# Mutating a minibinder against a putative pre-16S rRNA nuclease

The target is a putative pre-16S rRNA nuclease from an Aerophobetes bacterium.

Target sequence: MTILCLDVGDKRIGVAVSDPSESIAQGIEQISRDKHPDKGIGRIKELIHTYKTGKLVVGQPLGLRGEKGTQAQKVEKFVNYLRSQINIPIILIDETLSTAAAEKILREAKLTLSKRKKVKDKLAAAIILEDYLEWQRSEIRNSAGKLDSP

Starting minibinder: SRRMRIFREIMDQKTAAKTARYITREHGGDAEAERAFQAWRREYLAFMRADVEGAPPEEFERAARRASVRFDEFLEAFRRWLRRIHAREARRRQ

In silico complex, binder last:
């Protein structure tokens, strides 16, 4: 079974998936939410089925030292609703990603505008899933990085 | 605060390092860059342990410095890889 990972934004949800051995994280798509929070749920259910996903990982952009900002609260609300809609475990992971730091690297790589956008759209979900896979295999999970999840 | 500034800096480095590694993997990978990335990741995880366990300021700052040194080394390896890739593209277009 695979692990699916979501990077939940206001307008779009980035998606990454693990291989069945949970070794590699790969960004696969970006879901358009358009104007309704519910416009991601159906596609997420399809992807869970297609990839035979046994666990969902969601990045929560906490502030420094675990403070919940407006975005983190929106993600938590979305996840709480999603829990009512699916029956696989959902794990929230504290993920602080600097858009400025990512953009600096993308610009330095001298990628075309089109290639930068393609990488950028999938990047966050892939990094979050890789962090989770790394955390799952390390001693850190025993004393660190846990988000309370049912 | 100083602890918060250092934590923010390390998180910026993490984002940058993982972005750079993602790019290398999408373009065939590189053994030198991957070795440097893993060296950085080891120190980054040690830093995260120090932070979560509430390490004293001296230990926290030392872990941050070690991670930053490896990050700089990784970024240098990534830039060397970029130069090789761009040189190959230039030759293919001749």
């Amino acid at each position: 079974m695979t692990i699916l990972c979501l990077d939940v934004g206001d307008k779009r949800i980035g998606v990454a998936v693990s291989d069945p051995s949970e070794s590699i994280a790969q960004g696969i798509e970006q879901i358009s939410r358009d104007k309704h929070p519910d416009k991601g749920i159906g596609r997420i259910k399809e992807l869970i089925h297609t990839y035979k996903t046994g666990k969902l990982v969601v990045g929560q952009p906490l502030g420094l030292r675990g403070e919940k900002g407006t975005q983190a609260q929106k993600v938590e609300k979305f996840v709480n609703y999603l829990r009512s809609q699916i029956n696989i475990p959902i794990i929230l992971i504290d993920e602080t990603l600097s858009t400025a730091a990512a953009e600096k690297i993308l610009r330095e790589a001298k990628l075309t505008l089109s290639k930068r956008k393609k990488v950028k759209d999938k990047l966050a979900a892939a990094i979050i899933l890789e962090d989770y896979l790394e955390w799952q295999r390390s001693e850190i999970r025993n004393s660190a990085g846990k988000l309370d999840s049912p | 605060s100083r602890r918060m500034r250092i934590f923010r800096e390390i998180m910026d480095q993490k984002t940058a390092a993982k972005t750079a590694r993602y790019i290398t993997r999408e373009h065939g990978g590189d053994a030198e860059a991957e070795r440097a990335f893993q060296a950085w990741r080891r120190e980054y995880l040690a830093f995260m342990r120090a932070d979560v366990e509430g390490a004293p300021p001296e230990e926290f700052e030392r872990a941050a410095r070690r991670a930053s040194v490896r990050f700089d080394e990784f970024l240098e390896a990534f830039r060397r890889w970029l130069r090789r890739i761009h040189a190959r593209e230039a030759r293919r277009r001749q």

All structures and outcomes here are computed predictions, and none has been checked by experiment.

Mutant 1. Binder Val52 to Arg and Ile85 to Phe together rank better than the starting design. Position 52 has no stable contact with the target before or after. In the third helix, Phe85 rests against target Leu111, where Ile85 made no lasting contact, plausibly because the ring reaches farther. Binder His27 also meets Leu111, and binder Glu89 pairs with target Lys115, while binder Lys18 loses its salt bridge to target Glu134. Covering the hydrophobic leucine is the likelier benefit, though neither mutation is tried alone. Both are carried forward.

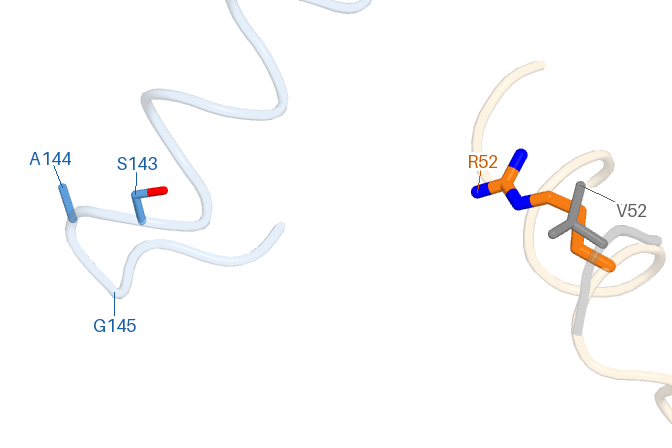
Binder Val52 to Arg near target Ser143, Ala144 and Gly145, with the old side chain gray, the new one orange and target residues blue. The close-ups each come from a single predicted structure, whose polar contacts are dashed; some don't hold up in repeat predictions, and the text doesn't count them.

Mutant 2. Binder Lys18 to Glu and Tyr22 to Arg, both in the first helix, give a far poorer predicted binder than the best design so far. No reliable pose emerges, so only the old contacts offer clues. Lys18 lay against target Ile127 and formed a salt bridge with Asp131, which a glutamate would be expected to repel. Tyr22 covered target Val119, Leu123 and Ala126, a nonpolar patch less suited to a charged group. Both mutations are dropped.

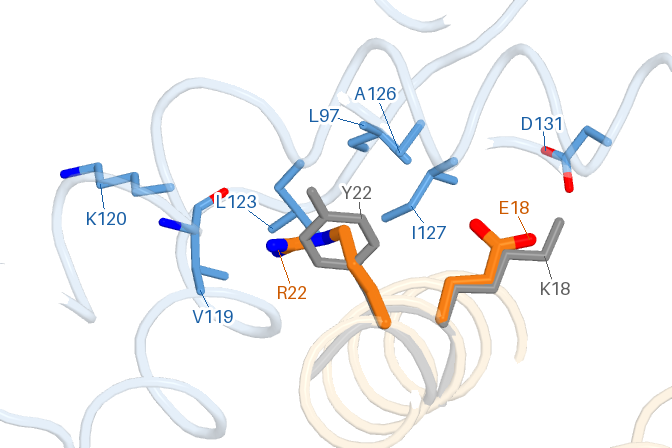
Binder Lys18 to Glu and Tyr22 to Arg, overlaid on the earlier pose, with target Val119, Leu123, Ala126, Ile127 and Asp131.

Mutant 3. With binder Asp12 to Glu and His27 to Tyr, the modelled interaction gets stronger. Asp12 hydrogen-bonded to target Ser98, whereas Glu12 only grazes Ser98 and Ala101. In the loop after the first helix, Tyr27 retains the histidine's contact with target Leu111 and adds Lys115. Binder Arg21 also gains a salt bridge to target Glu134. The larger ring may outweigh the lost hydrogen bond, but the effects cannot be separated. This becomes the best design so far.

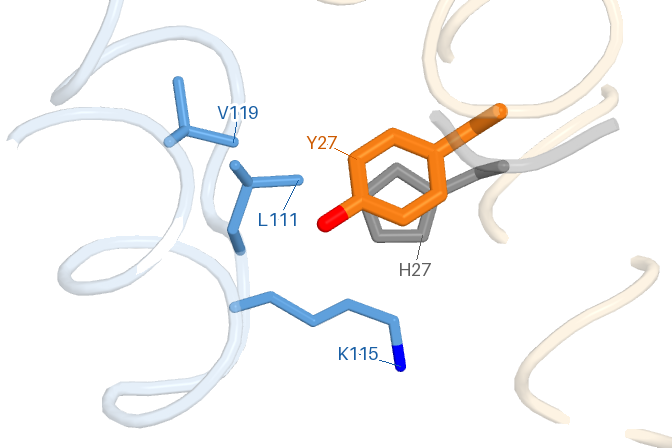
Binder His27 to Tyr beside target Leu111, Lys115 and Val119.

Mutant 4. Binder Gln38 to Glu and Arg41 to Lys, in the second helix, are predicted to be tolerated, with little change in rank. Position 38 loses its hydrogen bond to target Glu134. Lys41 touches Glu134 as the arginine did and adds a salt bridge to it, but sits near the like charge of target Arg137. Binder Lys14 gains a pairing with target Asp131, while binder Arg21 loses its own with Glu134. These exchanges seem to cancel, and neither mutation is kept.

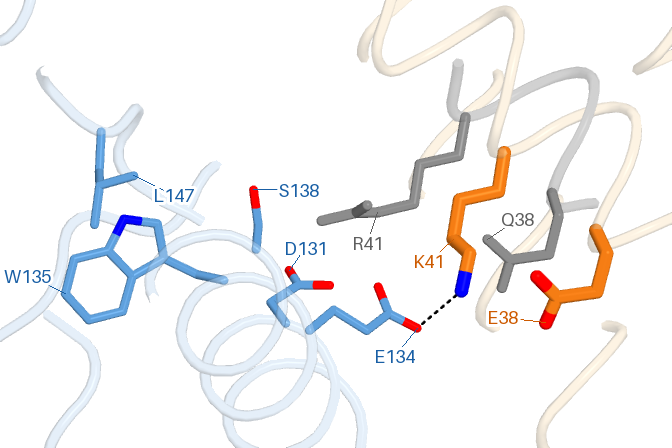
Binder Gln38 to Glu and Arg41 to Lys near target Asp131, Glu134, Trp135 and Ser138.

Mutant 5. Binder Gln38 to Lys and Arg52 to Ala rank about level with the best design so far. The hydrogen bond to target Glu134 disappears again, and Lys38 finds no lasting partner despite its complementary charge, so that bond appears dispensable. Neither residue at position 52 engages the target, which supports Phe85 as the useful half of mutant 1. The design stays unchanged.

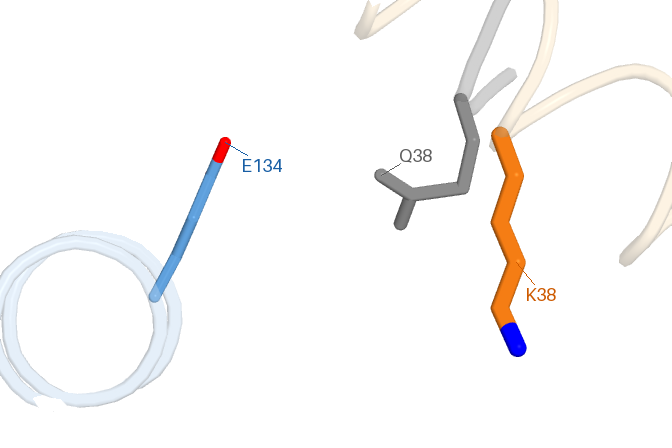
Binder Gln38 to Lys near target Glu134.

Mutant 6. Binder Thr19 to Leu with Gln38 to Glu is predicted to be severely damaging. Thr19, in the first helix, sits among target Ala102, Ile105 and Leu123. Leucine keeps these neighbors and adds Leu106, yet binder Lys14 loses its hydrogen bond to the target Thr96 backbone, and binder Met11 and Arg21 lose contacts too. Since Glu38 was tolerated in mutant 4, Leu19 is the main suspect: its bulk may shift the helix. The pair is discarded.

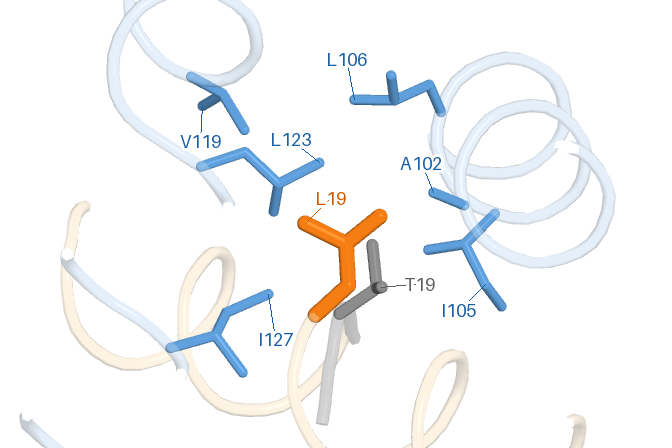
Binder Thr19 to Leu among target Ala102, Ile105, Leu106 and Leu123.

Mutant 7. Binder Tyr27 to Trp and Phe78 to Met rank far worse. The complex cannot be modelled with confidence, leaving the new contacts unknown. Tyr27 lay against target Leu111 and Lys115, and Phe78, in the third helix, against Ile105. Tryptophan may be too large for the loop site, or flexible methionine a poor substitute for a rigid ring. Neither is retained.

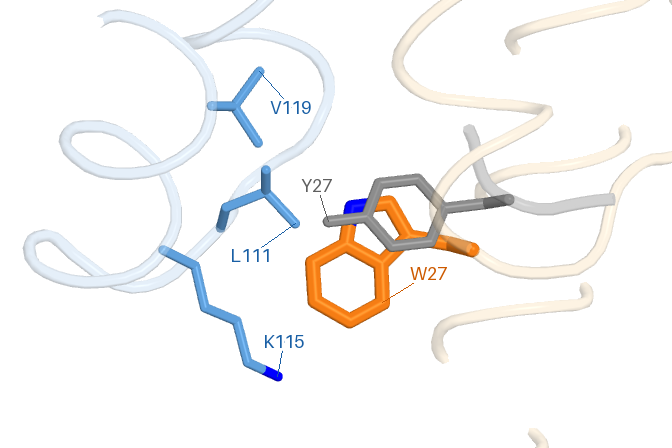
Binder Tyr27 to Trp with target Leu111, Lys115 and Val119.

Mutant 8. Binder Arg21 to Tyr and Tyr27 to Pro make the modelled interaction much weaker. In the first helix, neutral Tyr21 gives up the salt bridges to target Glu130 and Glu134. Pro27 loses target Leu111 and Lys115, and its constrained backbone may reshape the loop. Binder Phe85 also leaves Leu111, and binder Tyr22 leaves target Val119. Losses in both charge pairing and hydrophobic cover probably contribute, and the mutant is set aside.

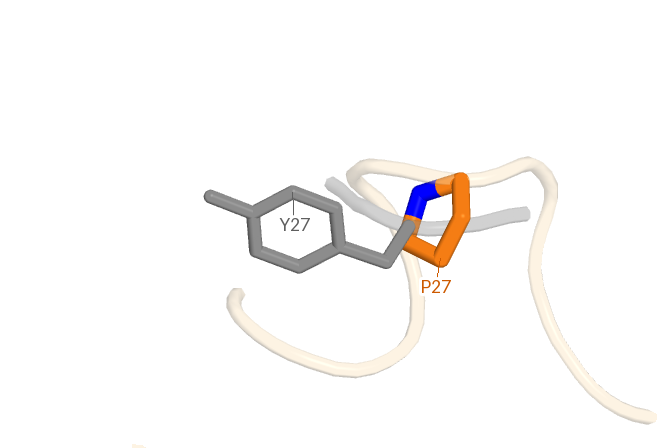
Binder Tyr27 to Pro, with the old binder overlaid on the new pose and no target residue near enough to draw.

Mutant 9. Binder Thr15 to Ser with Tyr22 to Arg is a poorer predicted binder. In the first helix, Ser15 preserves the hydrogen bond to the target Ser98 backbone but, lacking threonine's methyl group, loses Ala101 and Ala102. Arg22 gives up target Val119 while gaining contact with Ile127, a salt bridge to Glu130 and a hydrogen bond to the Ala25 backbone. The new polar contacts apparently fail to offset the lost packing, and neither mutation is kept. The milder drop than in mutant 2 hints that Glu18 added to the damage there.

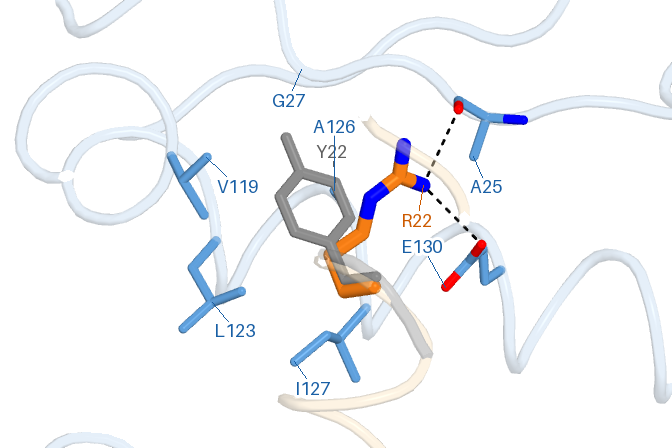
Binder Tyr22 to Arg with target Ala25, Val119, Leu123, Ala126, Ile127 and Glu130.

Mutant 10. Binder Thr19 to Met and Ile23 to Leu rank much worse than the best design so far. Met19 adds target Leu106 to the threonine's contacts. One helical turn along, Leu23 also settles on Leu106, which Ile23 only brushed. However, binder Lys14 loses its bond to the target Thr96 backbone, and binder Tyr22 loses target Val119. The resemblance to mutant 6 suggests crowding at position 19. Both mutations are dropped.

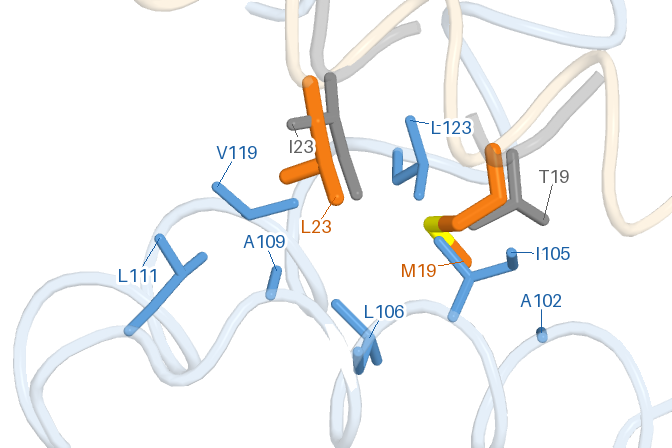
Binder Thr19 to Met and Ile23 to Leu facing target Ala102, Ile105, Leu106, Val119 and Leu123.

Mutant 11. Combining binder Thr15 to His with Thr19 to Met is predicted to be highly damaging. His15 abandons the threonine's contacts with target Leu97, Ser98, Ala101 and Ala102, including the backbone hydrogen bond, and instead bonds to the Thr96 backbone. Met19 again reaches target Leu106, and binder Lys14 again loses its bond to Thr96. This face of the helix probably lies too close to the target for larger side chains, and both threonines stay.

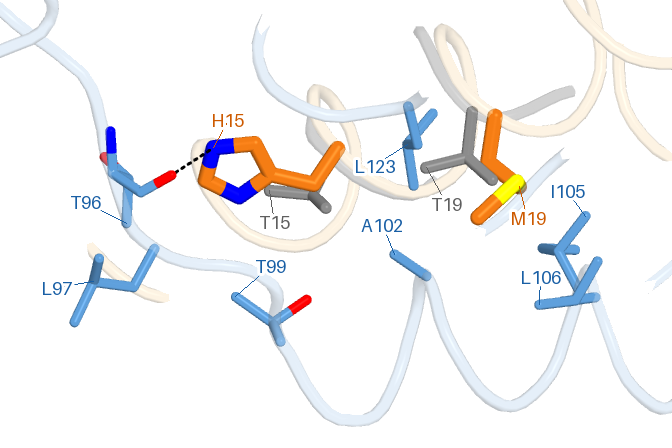
Binder Thr15 to His and Thr19 to Met with target Thr96, Leu97, Ala102, Ile105, Leu106 and Leu123.

Mutant 12. Binder Arg49 to Lys and Arg52 to His leave the ranking essentially unchanged. These second-helix positions make no persistent target contact before or after, which fits the neutral result. Binder Met4 picks up target Leu64 without evident benefit. The mutations are not carried forward.

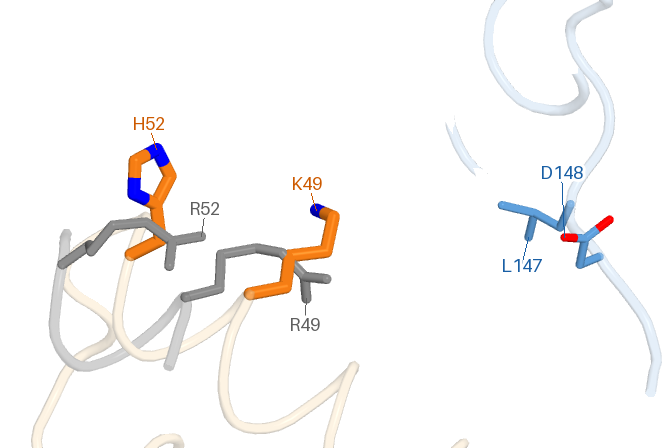
Binder Arg49 to Lys and Arg52 to His near target Leu147 and Asp148.

Mutant 13. Binder Arg25 to Glu with Leu75 to Val is predicted to be advantageous. Glu25, in the first helix, forfeits a salt bridge to target Glu130, and Val75, in the third, loses a marginal contact with Ile105. Elsewhere, binder Met11 and Lys14 gain contacts with target Thr96, and Lys14 with Asp131, while binder Met4, Phe7 and Arg21 lose contacts with target Arg65, Leu64 and Glu134, respectively. The first helix may seat differently, but the mutated residues' own contacts do not explain the gain. This is now the best design so far.

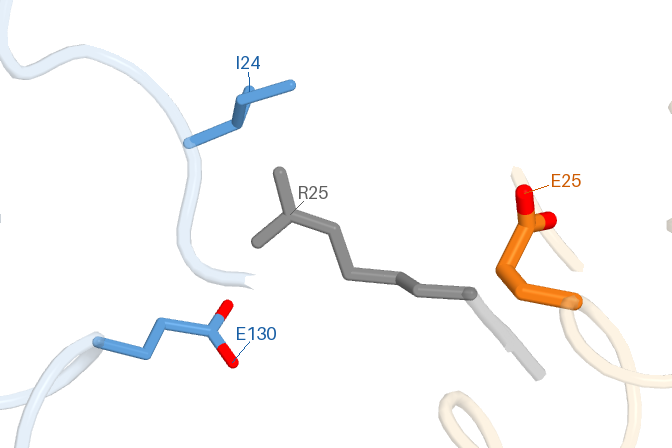
Binder Arg25 to Glu near target Ile24 and Glu130.

Mutant 14. With binder Leu45 to Phe and Arg49 to Tyr, the modelled interaction gets weaker. In the second helix, Phe45 touches target Glu134 just as leucine did, and position 49 still has no regular partner. Binder Lys14 no longer rests against target Asp131. The rings add bulk without new contacts, though this hardly explains the decline. Neither is kept.

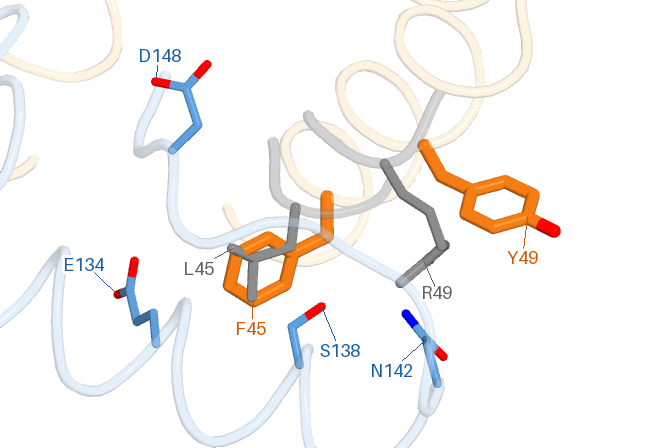
Binder Leu45 to Phe and Arg49 to Tyr near target Glu134, Ser138, Asn142 and Asp148.

Mutant 15. Binder Ile23 to Pro and Leu82 to Val yield a far poorer predicted binder. There is no dependable pose to inspect. Ile23 only skimmed target Ile105, Leu106, Ala109 and Val119, but proline lacks a backbone NH and could disrupt the first helix. In the third helix, the shorter valine might fall short of target Glu108 and Ala109, which Leu82 contacted. The pair is discarded.

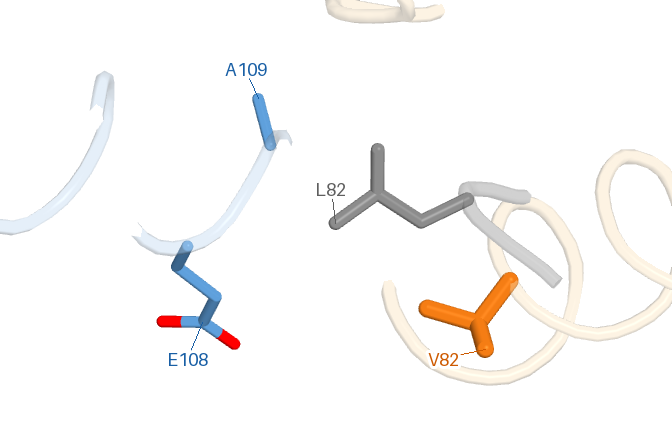
Binder Leu82 to Val, overlaid on the earlier pose, beside target Glu108 and Ala109.

Mutant 16. Binder Leu45 to Met and Glu89 to Arg rank worse. Met45 maintains the contact with target Glu134. In the third helix, Arg89 cannot form the glutamate's salt bridge with target Lys115. Binder Phe85 also loses target Leu111, and binder Lys14 loses a hydrogen bond to target Thr96. The charge reversal is the more obvious cause, although mutant 14 also altered Leu45 and declined. Both mutations are dropped.

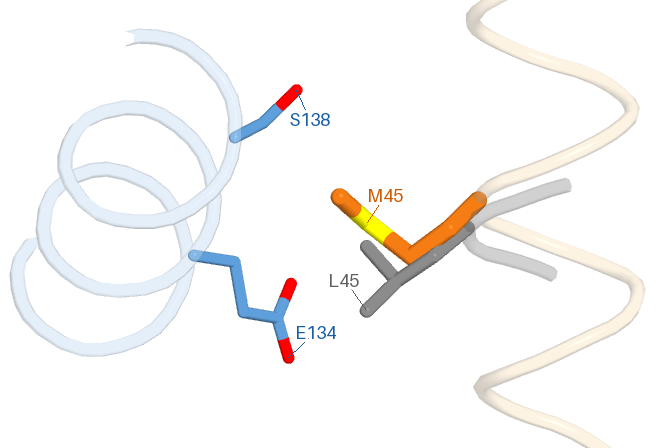
Binder Leu45 to Met near target Glu134 and Ser138.

The best design overall is mutant 13, which carries Asp12 to Glu, Arg25 to Glu, His27 to Tyr, Val52 to Arg, Leu75 to Val and Ile85 to Phe. It ranks far better than the starting design, and its interface is predicted with confidence.

Final sequence: SRRMRIFREIMEQKTAAKTARYITEEYGGDAEAERAFQAWRREYLAFMRADREGAPPEEFERAARRASVRFDEFVEAFRRWLRRFHAREARRRQ

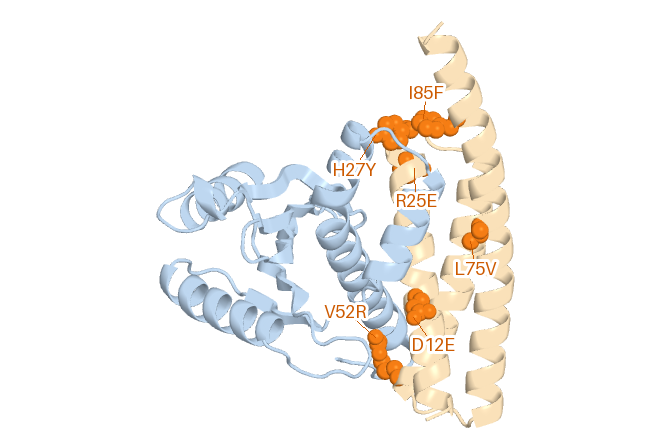
The final complex, with the target pale blue, the binder pale orange and side chains that differ from the start as orange spheres.

The predictions favor a binder whose first helix fits closely against the target, with small threonines at 15 and 19. Thr15 hydrogen-bonds to the target Ser98 backbone, and Thr19 nestles among target Ala102, Ile105, Leu106 and Leu123. Aromatic and nonpolar side chains cover the surrounding surface: binder Tyr22 on target Val119, Leu123 and Ala126, binder Tyr27 and Phe85 on target Leu111, and binder Phe78 and Leu82 on target Ile105 and Ala109.

Around this core, the models favor complementary charges. Binder Lys14, Lys18, Arg21 and Arg41 face target Glu130, Asp131 and Glu134, while binder Glu89 pairs with target Lys115. Not every polar contact seems necessary, as those of binder Asp12, Arg25 and Gln38 can be lost, and position 52 appears permissive. Although every mutation was tried as part of a pair, the predictions argue against enlarging binder positions 15 or 19, putting arginine at 22, reversing the charge at 18 or 89, and placing proline at 23 or 27.